Engineer: What is the target?

Analyst: An FHA domain-containing protein from Actinomycetes, possibly just one domain of it. The site is a patch of strands bordered by loops and short helices.

Engineer: The target sequence is MPQQYGSQPRPRGTVPQPPAHSFHPEPARQPSAPPRWQPALTGTGPVAPAKQGPARWVAEIWIDPEWYRSQQAPEQLPSPGQPLVQSLRKQTIVIGRTSASGRPDLDCISDTGVSRRQAVLTTDGIRWFVEDLGSSNGTYIGQVDRPLPTEPISGRIELGPHDRIYVGSWTRIVVRPALMQEADL

The starting design, a 71-residue minibinder, is GVMTPEETEAYMKEFFKGFRKRFAKLAGRPESDLPPLKPEDFPLNLEGKTKDEVYQYLYEKLTRFYILQLN

Predicted structure:
Amino acid sequence: MPQQYGSQPRPRGTVPQPPAHSFHPEPARQPSAPPRWQPALTGTGPVAPAKQGPARWVAEIWIDPEWYRSQQAPEQLPSPGQPLVQSLRKQTIVIGRTSASGRPDLDCISDTGVSRRQAVLTTDGIRWFVEDLGSSNGTYIGQVDRPLPTEPISGRIELGPHDRIYVGSWTRIVVRPALMQEADL
Amino acid sequence: GVMTPEETEAYMKEFFKGFRKRFAKLAGRPESDLPPLKPEDFPLNLEGKTKDEVYQYLYEKLTRFYILQLN
């Protein structure tokens, strides 16, 4: 009897995944169909980031002490208060740190372990994807309540509702639907 | 500072007590759309955590839980 776990790649009617940046083994994506993001607040219209009007998507930017301990970073960990919440209003969102050469859309200015151009988030209006931009320390995906990731991502990775992006010395980023009170962000 | 197990438990109880109502307001939904929170559904290893770290864990876990319920 074959041990056939894993679903076929699910069609999403979406942008094909770009070629991998390296010959690293492809990380095992989900062995089963993970929950998908759906419009949480109202079921009408596209879920693409809203350039005007109420925000449909946000990023939470966290200071993560567990990630910090795993990274052996020389900096002192800042107080891990509430997450910063920022609307996502473009189909392409650059994660990084402001430098003389530009300002990223999600600016991790205080985390010097984050590259100036760290990673990019992209969306097809339904799903979000993350891809590393050749960062010094790599971009990682973990899941809530799972061990921290030990391998950086390779290529363009679809984000699910349980996924966390780890970058730099302490930064954790989560992409999720906006709540009603976050609409004006 | 790191909280004792007793302090952690008390903080968690207080956090749970008001969260459903606060989240309903944030989400723009009636409270009745949200299931009650059961602490046993959030088994937390909070040993050696500060109040801020406990806050971060509870906020993320409970926010994520409710967002997924509404989808």
């Amino acid at each position: 009897m074959p041990q056939q776990y894993g679903s076929q790649p699910r069609p999403r009617g979406t942008v094909p995944q770009p070629p991998a940046h390296s010959f690293h083994p492809e990380p095992a994506r989900q062995p089963s169909a993970p929950p998908r993001w759906q419009p949480a607040l109202t079921g009408t219209g596209p879920v693409a980031p809203a350039k005007q009007g109420p925000a449909r998507w946000v990023a939470e930017i966290w200071i993560d002490p567990e990630w910090y301990r795993s990274q052996q970073a020389p900096e002192q960990l800042p107080s891990p208060g509430q997450p910063l919440v920022q609307s996502l209003r473009k189909q392409t969102i650059v994660i990084g740190r402001t430098s003389a050469s530009g300002r990223p859309d999600l600016d991790c200015i205080s985390d010097t372990g984050v590259s100036r151009r760290q990673a990019v988030l992209t969306t097809d209006g339904i799903r979000w994807f993350v891809e590393d931009l050749g960062s010094s320390n790599g971009t990682y995906i973990g899941q809530v309540d799972r061990p921290l990731p030990t391998e950086p991502i390779s290529g363009r990775i679809e984000l699910g509702p349980h996924d966390r992006i780890y970058v730099g010395s302490w930064t954790r980023i989560v992409v999720r639907p906006a709540l009603m009170q976050e609409a004006d962000l | 500072g790191v909280m004792t197990p007793e302090e952690t438990e008390a903080y968690m109880k207080e956090f749970f007590k008001g969260f459903r109502k606060r989240f309903a307001k944030l989400a723009g939904r009636p409270e009745s759309d949200l299931p009650p929170l059961k602490p046993e559904d959030f088994p937390l290893n909070l040993e050696g955590k500060t109040k801020d770290e406990v806050y971060q864990y509870l906020y993320e876990k409970l926010t994520r839980f409710y967002i997924l319920q509404l989808n």

How do they meet?

Analyst: The binder's second helix lies across target Trp62, Arg164 and Arg172, while its first helix meets target Leu179 to Gln181. Structures and effects on binding alike are computed, not measured, and reflect how a structure prediction model judges the interface.

Engineer: What does the opening trial, binder Tyr55 to Asp with Glu60 to Trp, do?

Analyst: It is predicted to diminish binding greatly, leaving no reliable pose. Tyr55 rests against target Gln82, and binder Glu60 packs on target Trp62 and forms salt bridges with Arg164 and Arg172. Tryptophan cannot pair with those charges, though either substitution could be responsible.

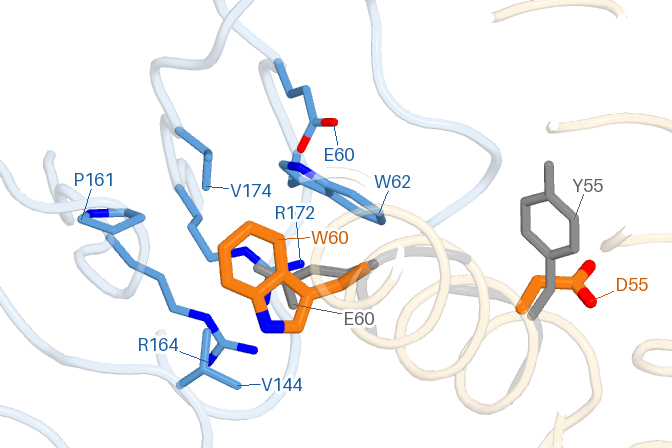
Glu60 to Trp and Tyr55 to Asp, overlaid on the earlier pose near target Trp62, Arg164 and Arg172, with old side chains gray, new ones orange and target residues blue. Dashes in these pictures mark polar contacts in a single prediction; some don't hold up in repeat predictions, and the text doesn't count them.

Engineer: And Ala27 to Trp with Glu60 to Trp?

Analyst: The modelled interaction gets far weaker, again without a dependable pose. Ala27, in the first helix, only grazes target Leu179 and Met180. Tryptophan might crowd that spot, but losing the salt bridges could suffice.

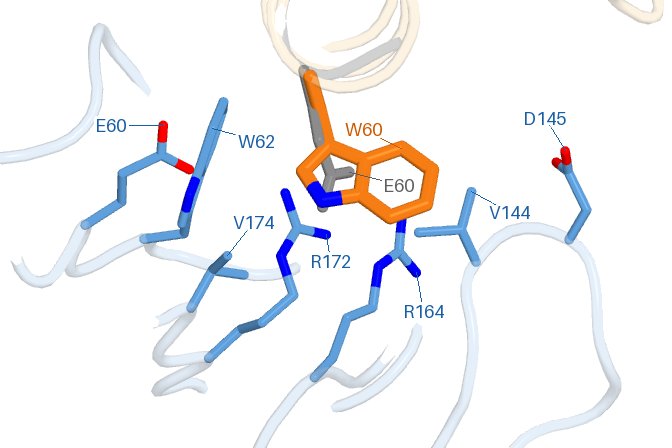
Glu60 to Trp, overlaid on the earlier pose near target Trp62, Arg164 and Arg172.

Engineer: What about Glu47 to Lys, in the binder's loop?

Analyst: That is predicted to boost binding and becomes the best design so far. Neither residue touches the target consistently, so contacts don't explain the gain.

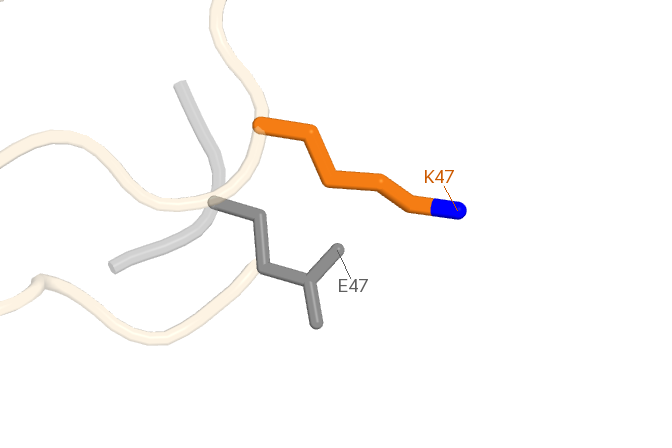
Glu47 to Lys, with no target residue near enough to draw.

Engineer: Adding Asp52 to Glu and Asn71 to Gln?

Analyst: This is expected to be a stronger binder, and both substitutions carry forward. Asp52, in the second helix, barely reaches target Pro80, whereas Glu52 packs against it. At the binder's tip, Gln71 turns glancing contacts into packing on target Gln38 and Leu41. Each side chain gains a methylene, so reach may help at either position.

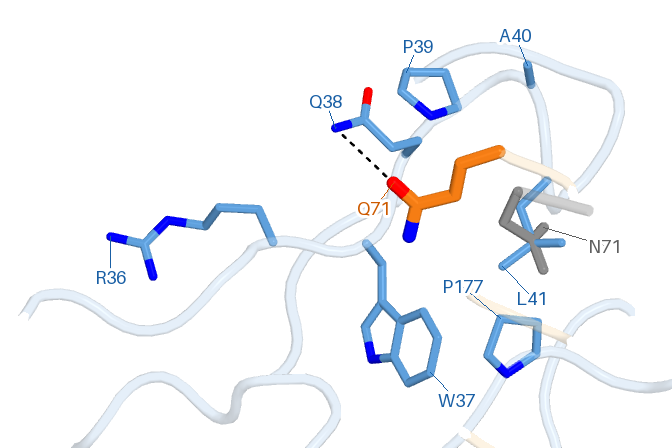
Asn71 to Gln, near target Gln38 and Leu41.

Engineer: Gln56 to Asn with Gln71 to Leu?

Analyst: The pair is predicted to bind much more weakly. Gln56 hydrogen-bonds to the backbone of target Ile63 and Gly81; the shorter Asn keeps only its packing on target Trp62. Leu71 gives up target Gln38 and Leu41, and the pose shifts. Either loss could matter.

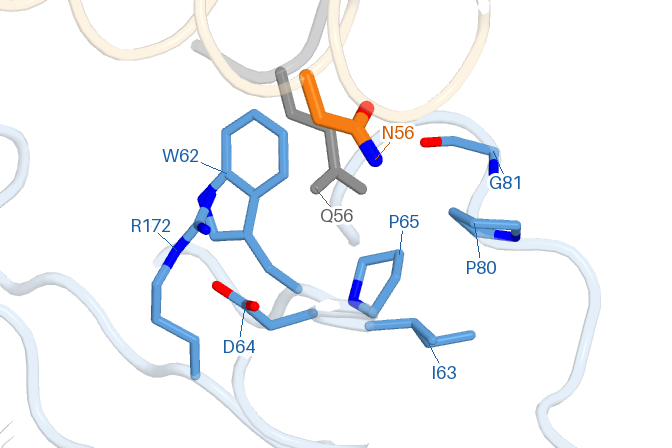
Gln56 to Asn, near target Trp62, Ile63 and Gly81.

Engineer: How do Tyr55 to Phe and Tyr59 to Leu fare, both in the second helix?

Analyst: The modelled interaction gets stronger, making this the best design so far. Phe55 adds target Gly81 to the contact with Gln82. Leu59 stays on target Trp62 and trades Pro83 for Gln82. The pose shifts, bringing binder Arg64 against target His162 and binder Ile67 against target Arg176. Purely nonpolar side chains may fit here better, though neither substitution is isolated.

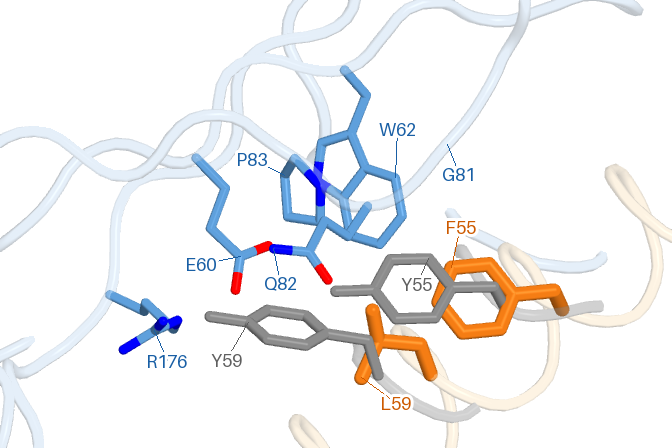
Tyr55 to Phe and Tyr59 to Leu, near target Trp62, Gly81 and Gln82.

Engineer: Gln56 to Asp with Leu68 to Met?

Analyst: Expect a far weaker binder, with no convincing pose predicted. Leu68 only brushes target Pro161 and His162. Asp56 is a plausible culprit, putting a short, charged side chain beside target Trp62 and the backbone that Gln56 bonds to.

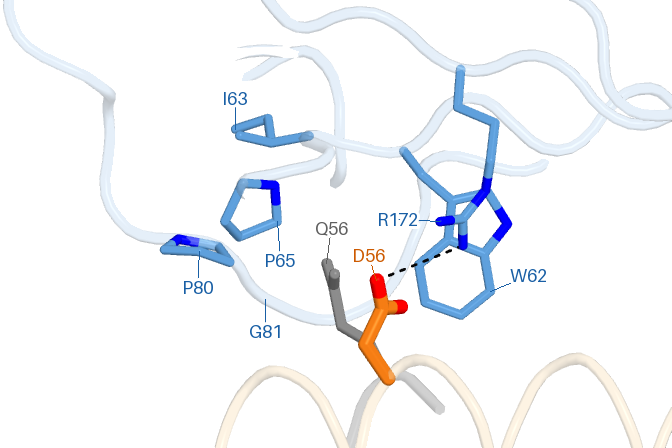
Gln56 to Asp, near target Trp62, Ile63 and Gly81.

Engineer: Ala27 to His with Leu59 to Val?

Analyst: They are predicted to diminish binding sharply, and no trustworthy pose emerges. Valine is shorter than leucine and less suited to helices, so it may lose target Trp62 and Gln82. Histidine could also crowd target Leu179 and Met180.

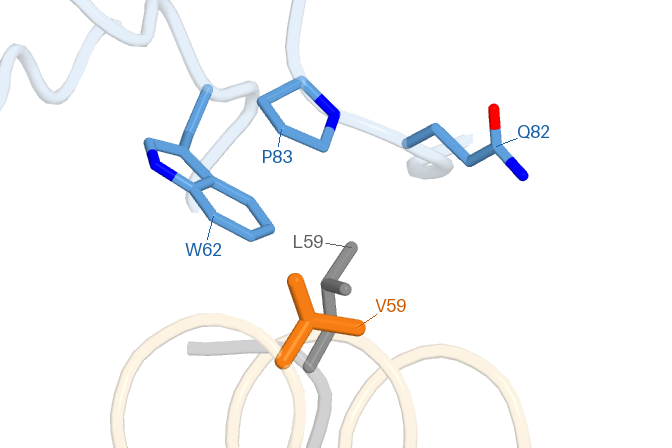
Leu59 to Val, near target Trp62, Gln82 and Pro83.

Engineer: What happens with binder Glu60 to Lys alone?

Analyst: It is predicted to bind far more weakly, with no settled pose. A positive charge replaces the acid that pairs with target Arg164 and Arg172, probably turning attraction into repulsion.

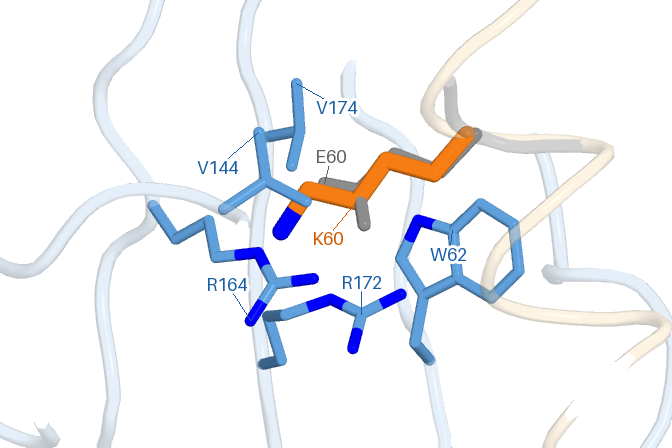
Glu60 to Lys, overlaid on the earlier pose near target Arg164 and Arg172.

Engineer: Lys25 to Gln and Leu26 to Asn, in the first helix?

Analyst: The modelled interaction gets much weaker, and the pose shifts. Position 25 hardly touches the target either way. Asn26 keeps the backbone hydrogen bonds to target Met180 and Gln181 but loses leucine's packing on Leu179, which suggests that this nonpolar contact matters.

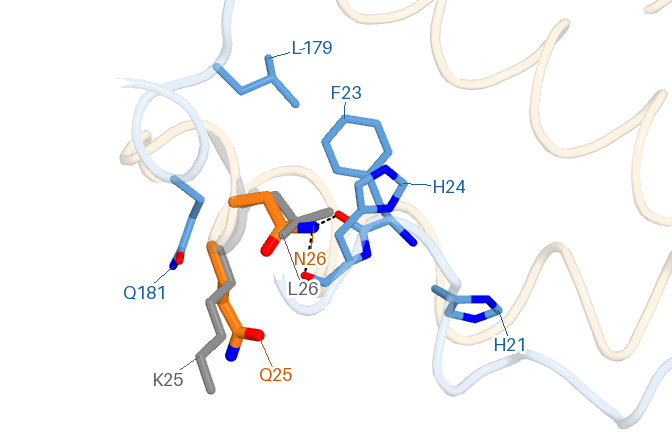
Leu26 to Asn and Lys25 to Gln, with the old binder overlaid on the new pose near target Leu179 and Gln181.

Engineer: Asn45 to Met, in the loop?

Analyst: Predicted binding is essentially unchanged, so Asn45 stays. Methionine packs on target Asp145, which asparagine only skims, but the pose shifts and binder Arg64 stops packing on target His162. The two effects may cancel.

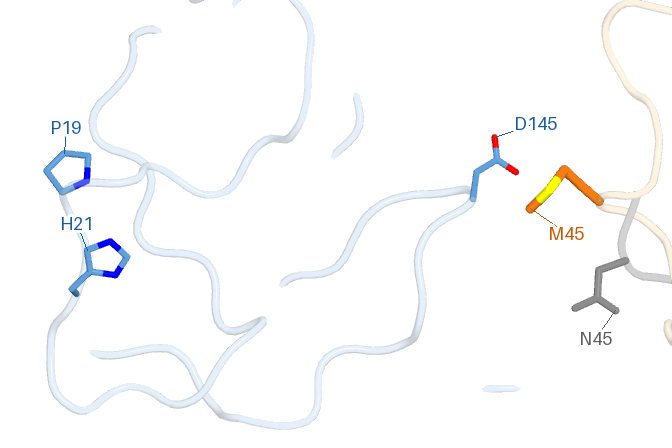
Asn45 to Met, near target Pro19, His21 and Asp145.

Engineer: Ala27 to Phe with Arg64 to Asn?

Analyst: This is expected to be a much weaker binder, lacking a reliable pose. Arg64 hydrogen-bonds to the backbone of target Pro161 and His162, a reach asparagine probably lacks. Enlarging Ala27 may also hurt, but it always comes with another substitution.

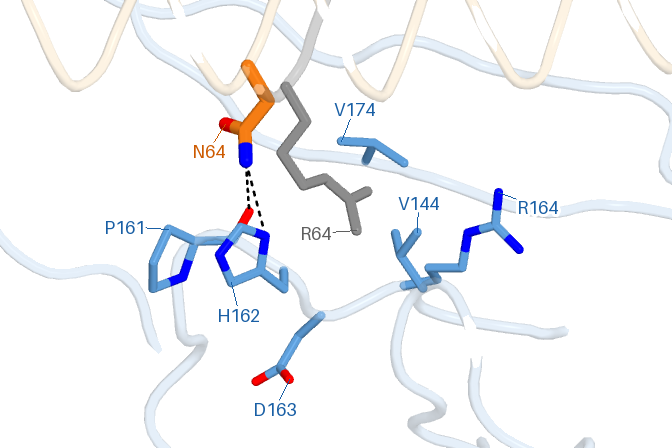
Arg64 to Asn, near target Pro161 and His162.

Engineer: Tyr57 to Arg, in the second helix?

Analyst: It is predicted to bind more weakly. Tyrosine packs on target Val144 and Asp145 and hydrogen-bonds to the latter. Arginine forms a salt bridge with Asp145 but loses the packing, while binder Ile67 leaves target Pro177. The ring seems worth more than the charge pair.

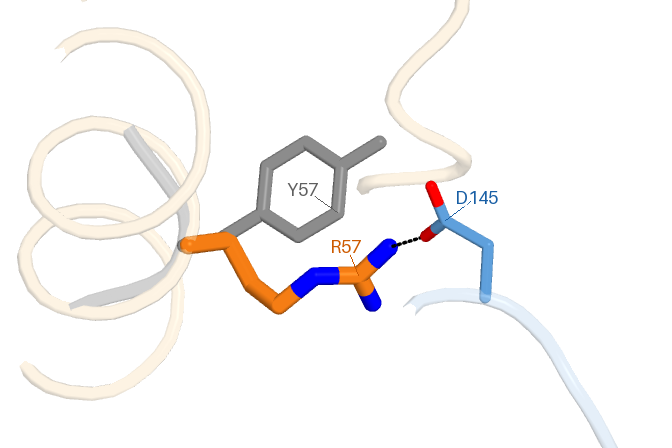
Tyr57 to Arg, with the old binder overlaid on the new pose near target Asp145.

Engineer: Tyr57 to Lys with Glu60 to Arg?

Analyst: Together they are predicted to diminish binding severely, leaving the pose uncertain. The ring against target Val144 is gone, and a positive charge again replaces the partner of target Arg164 and Arg172.

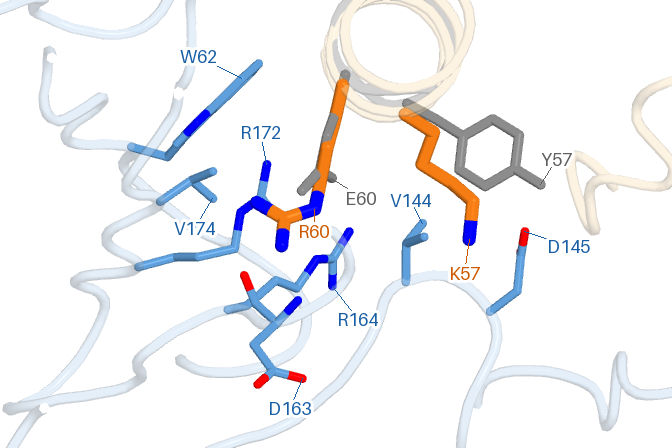
Glu60 to Arg and Tyr57 to Lys, overlaid on the earlier pose near target Val144, Asp145, Arg164 and Arg172.

Engineer: Glu60 to Asp with Leu68 to Glu?

Analyst: The modelled interaction gets far weaker. Asp60 keeps the salt bridges and the packing on target Trp62, and Glu68 gains a hydrogen bond to target His162, so these contacts don't explain the drop. The binder adopts a different pose, perhaps to accommodate the shorter acid or the new charge.

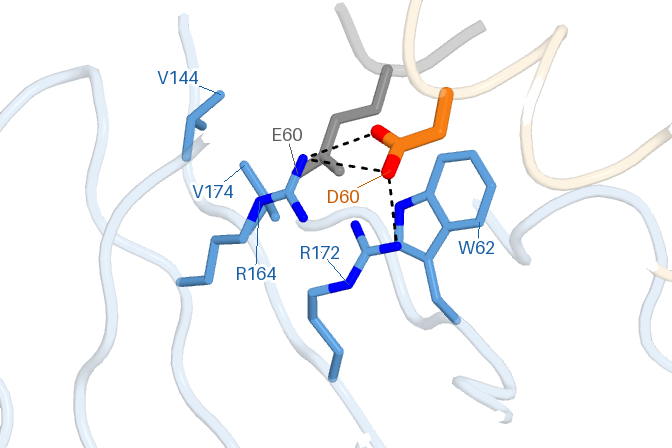
Glu60 to Asp, near target Trp62, Arg164 and Arg172.

Engineer: Asn45 to His with Tyr57 to Asn?

Analyst: A weaker binder is expected. His45, like asparagine, scarcely meets target Asp145. Asn57 hydrogen-bonds to target Arg164 but abandons Val144 and Asp145, and the pose shifts. That again points to the tyrosine ring.

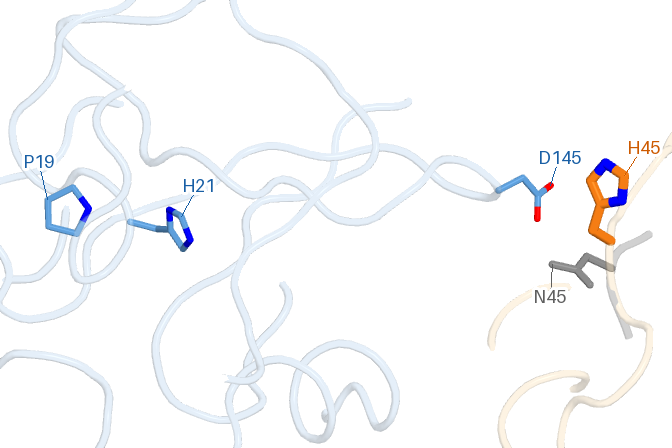
Asn45 to His, near target Pro19, His21 and Asp145.

Engineer: And Gln56 to Ile?

Analyst: It is predicted to bind about as tightly, so Gln56 stays. Isoleucine loses the hydrogen bonds to the target backbone but, in a shifted pose, packs on target Trp62, Pro65, Pro80 and Gly81. Nonpolar packing can apparently stand in for those bonds.

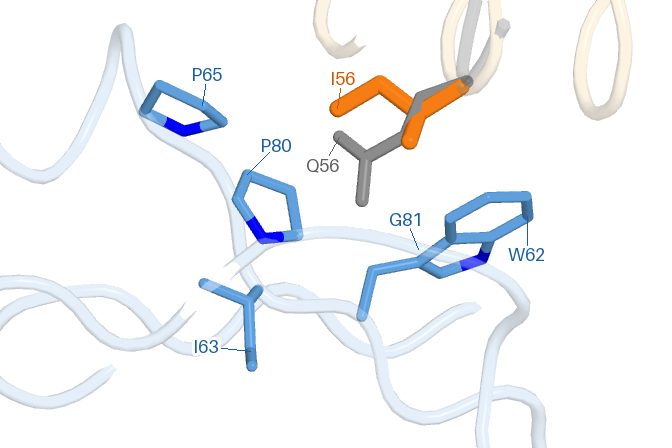
Gln56 to Ile, near target Trp62, Pro65, Pro80 and Gly81.

Engineer: Which design is best overall?

Analyst: The one combining Glu47 to Lys, Asp52 to Glu, Asn71 to Gln, Tyr55 to Phe and Tyr59 to Leu. It is predicted to bind far more tightly than the start, with a confidently modelled interface. Its sequence is GVMTPEETEAYMKEFFKGFRKRFAKLAGRPESDLPPLKPEDFPLNLKGKTKEEVFQYLLEKLTRFYILQLQ

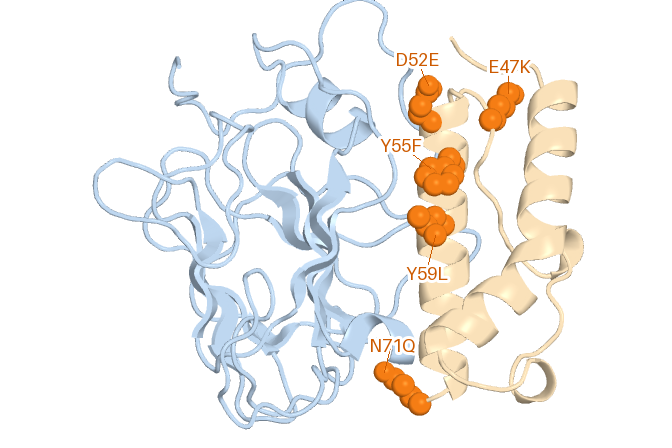
The final complex, with the target pale blue, the binder pale orange and side chains that differ from the start as orange spheres.

Engineer: So what does this target want from a binder?

Analyst: The predictions favor a helix presenting Glu60 to target Arg164 and Arg172, Tyr57 to target Val144 and Asp145, and probably a long Arg64 to the backbone around target His162. Beside target Trp62, Gly81 and Gln82, they favor nonpolar Phe55 and Leu59 as a pair, with either hydrogen-bonding Gln or well-packed Ile at binder position 56. At the edges, they favor Leu26 against target Leu179 and the longer Glu52 and Gln71 together, plus Lys47 for reasons the contacts don't reveal.

They argue against a positive charge at binder position 60 and against losing the ring at 57. More tentatively, since these substitutions come in pairs, they disfavor shorter polar residues at 56, 60 and 64, valine at 59 and bulk at 27.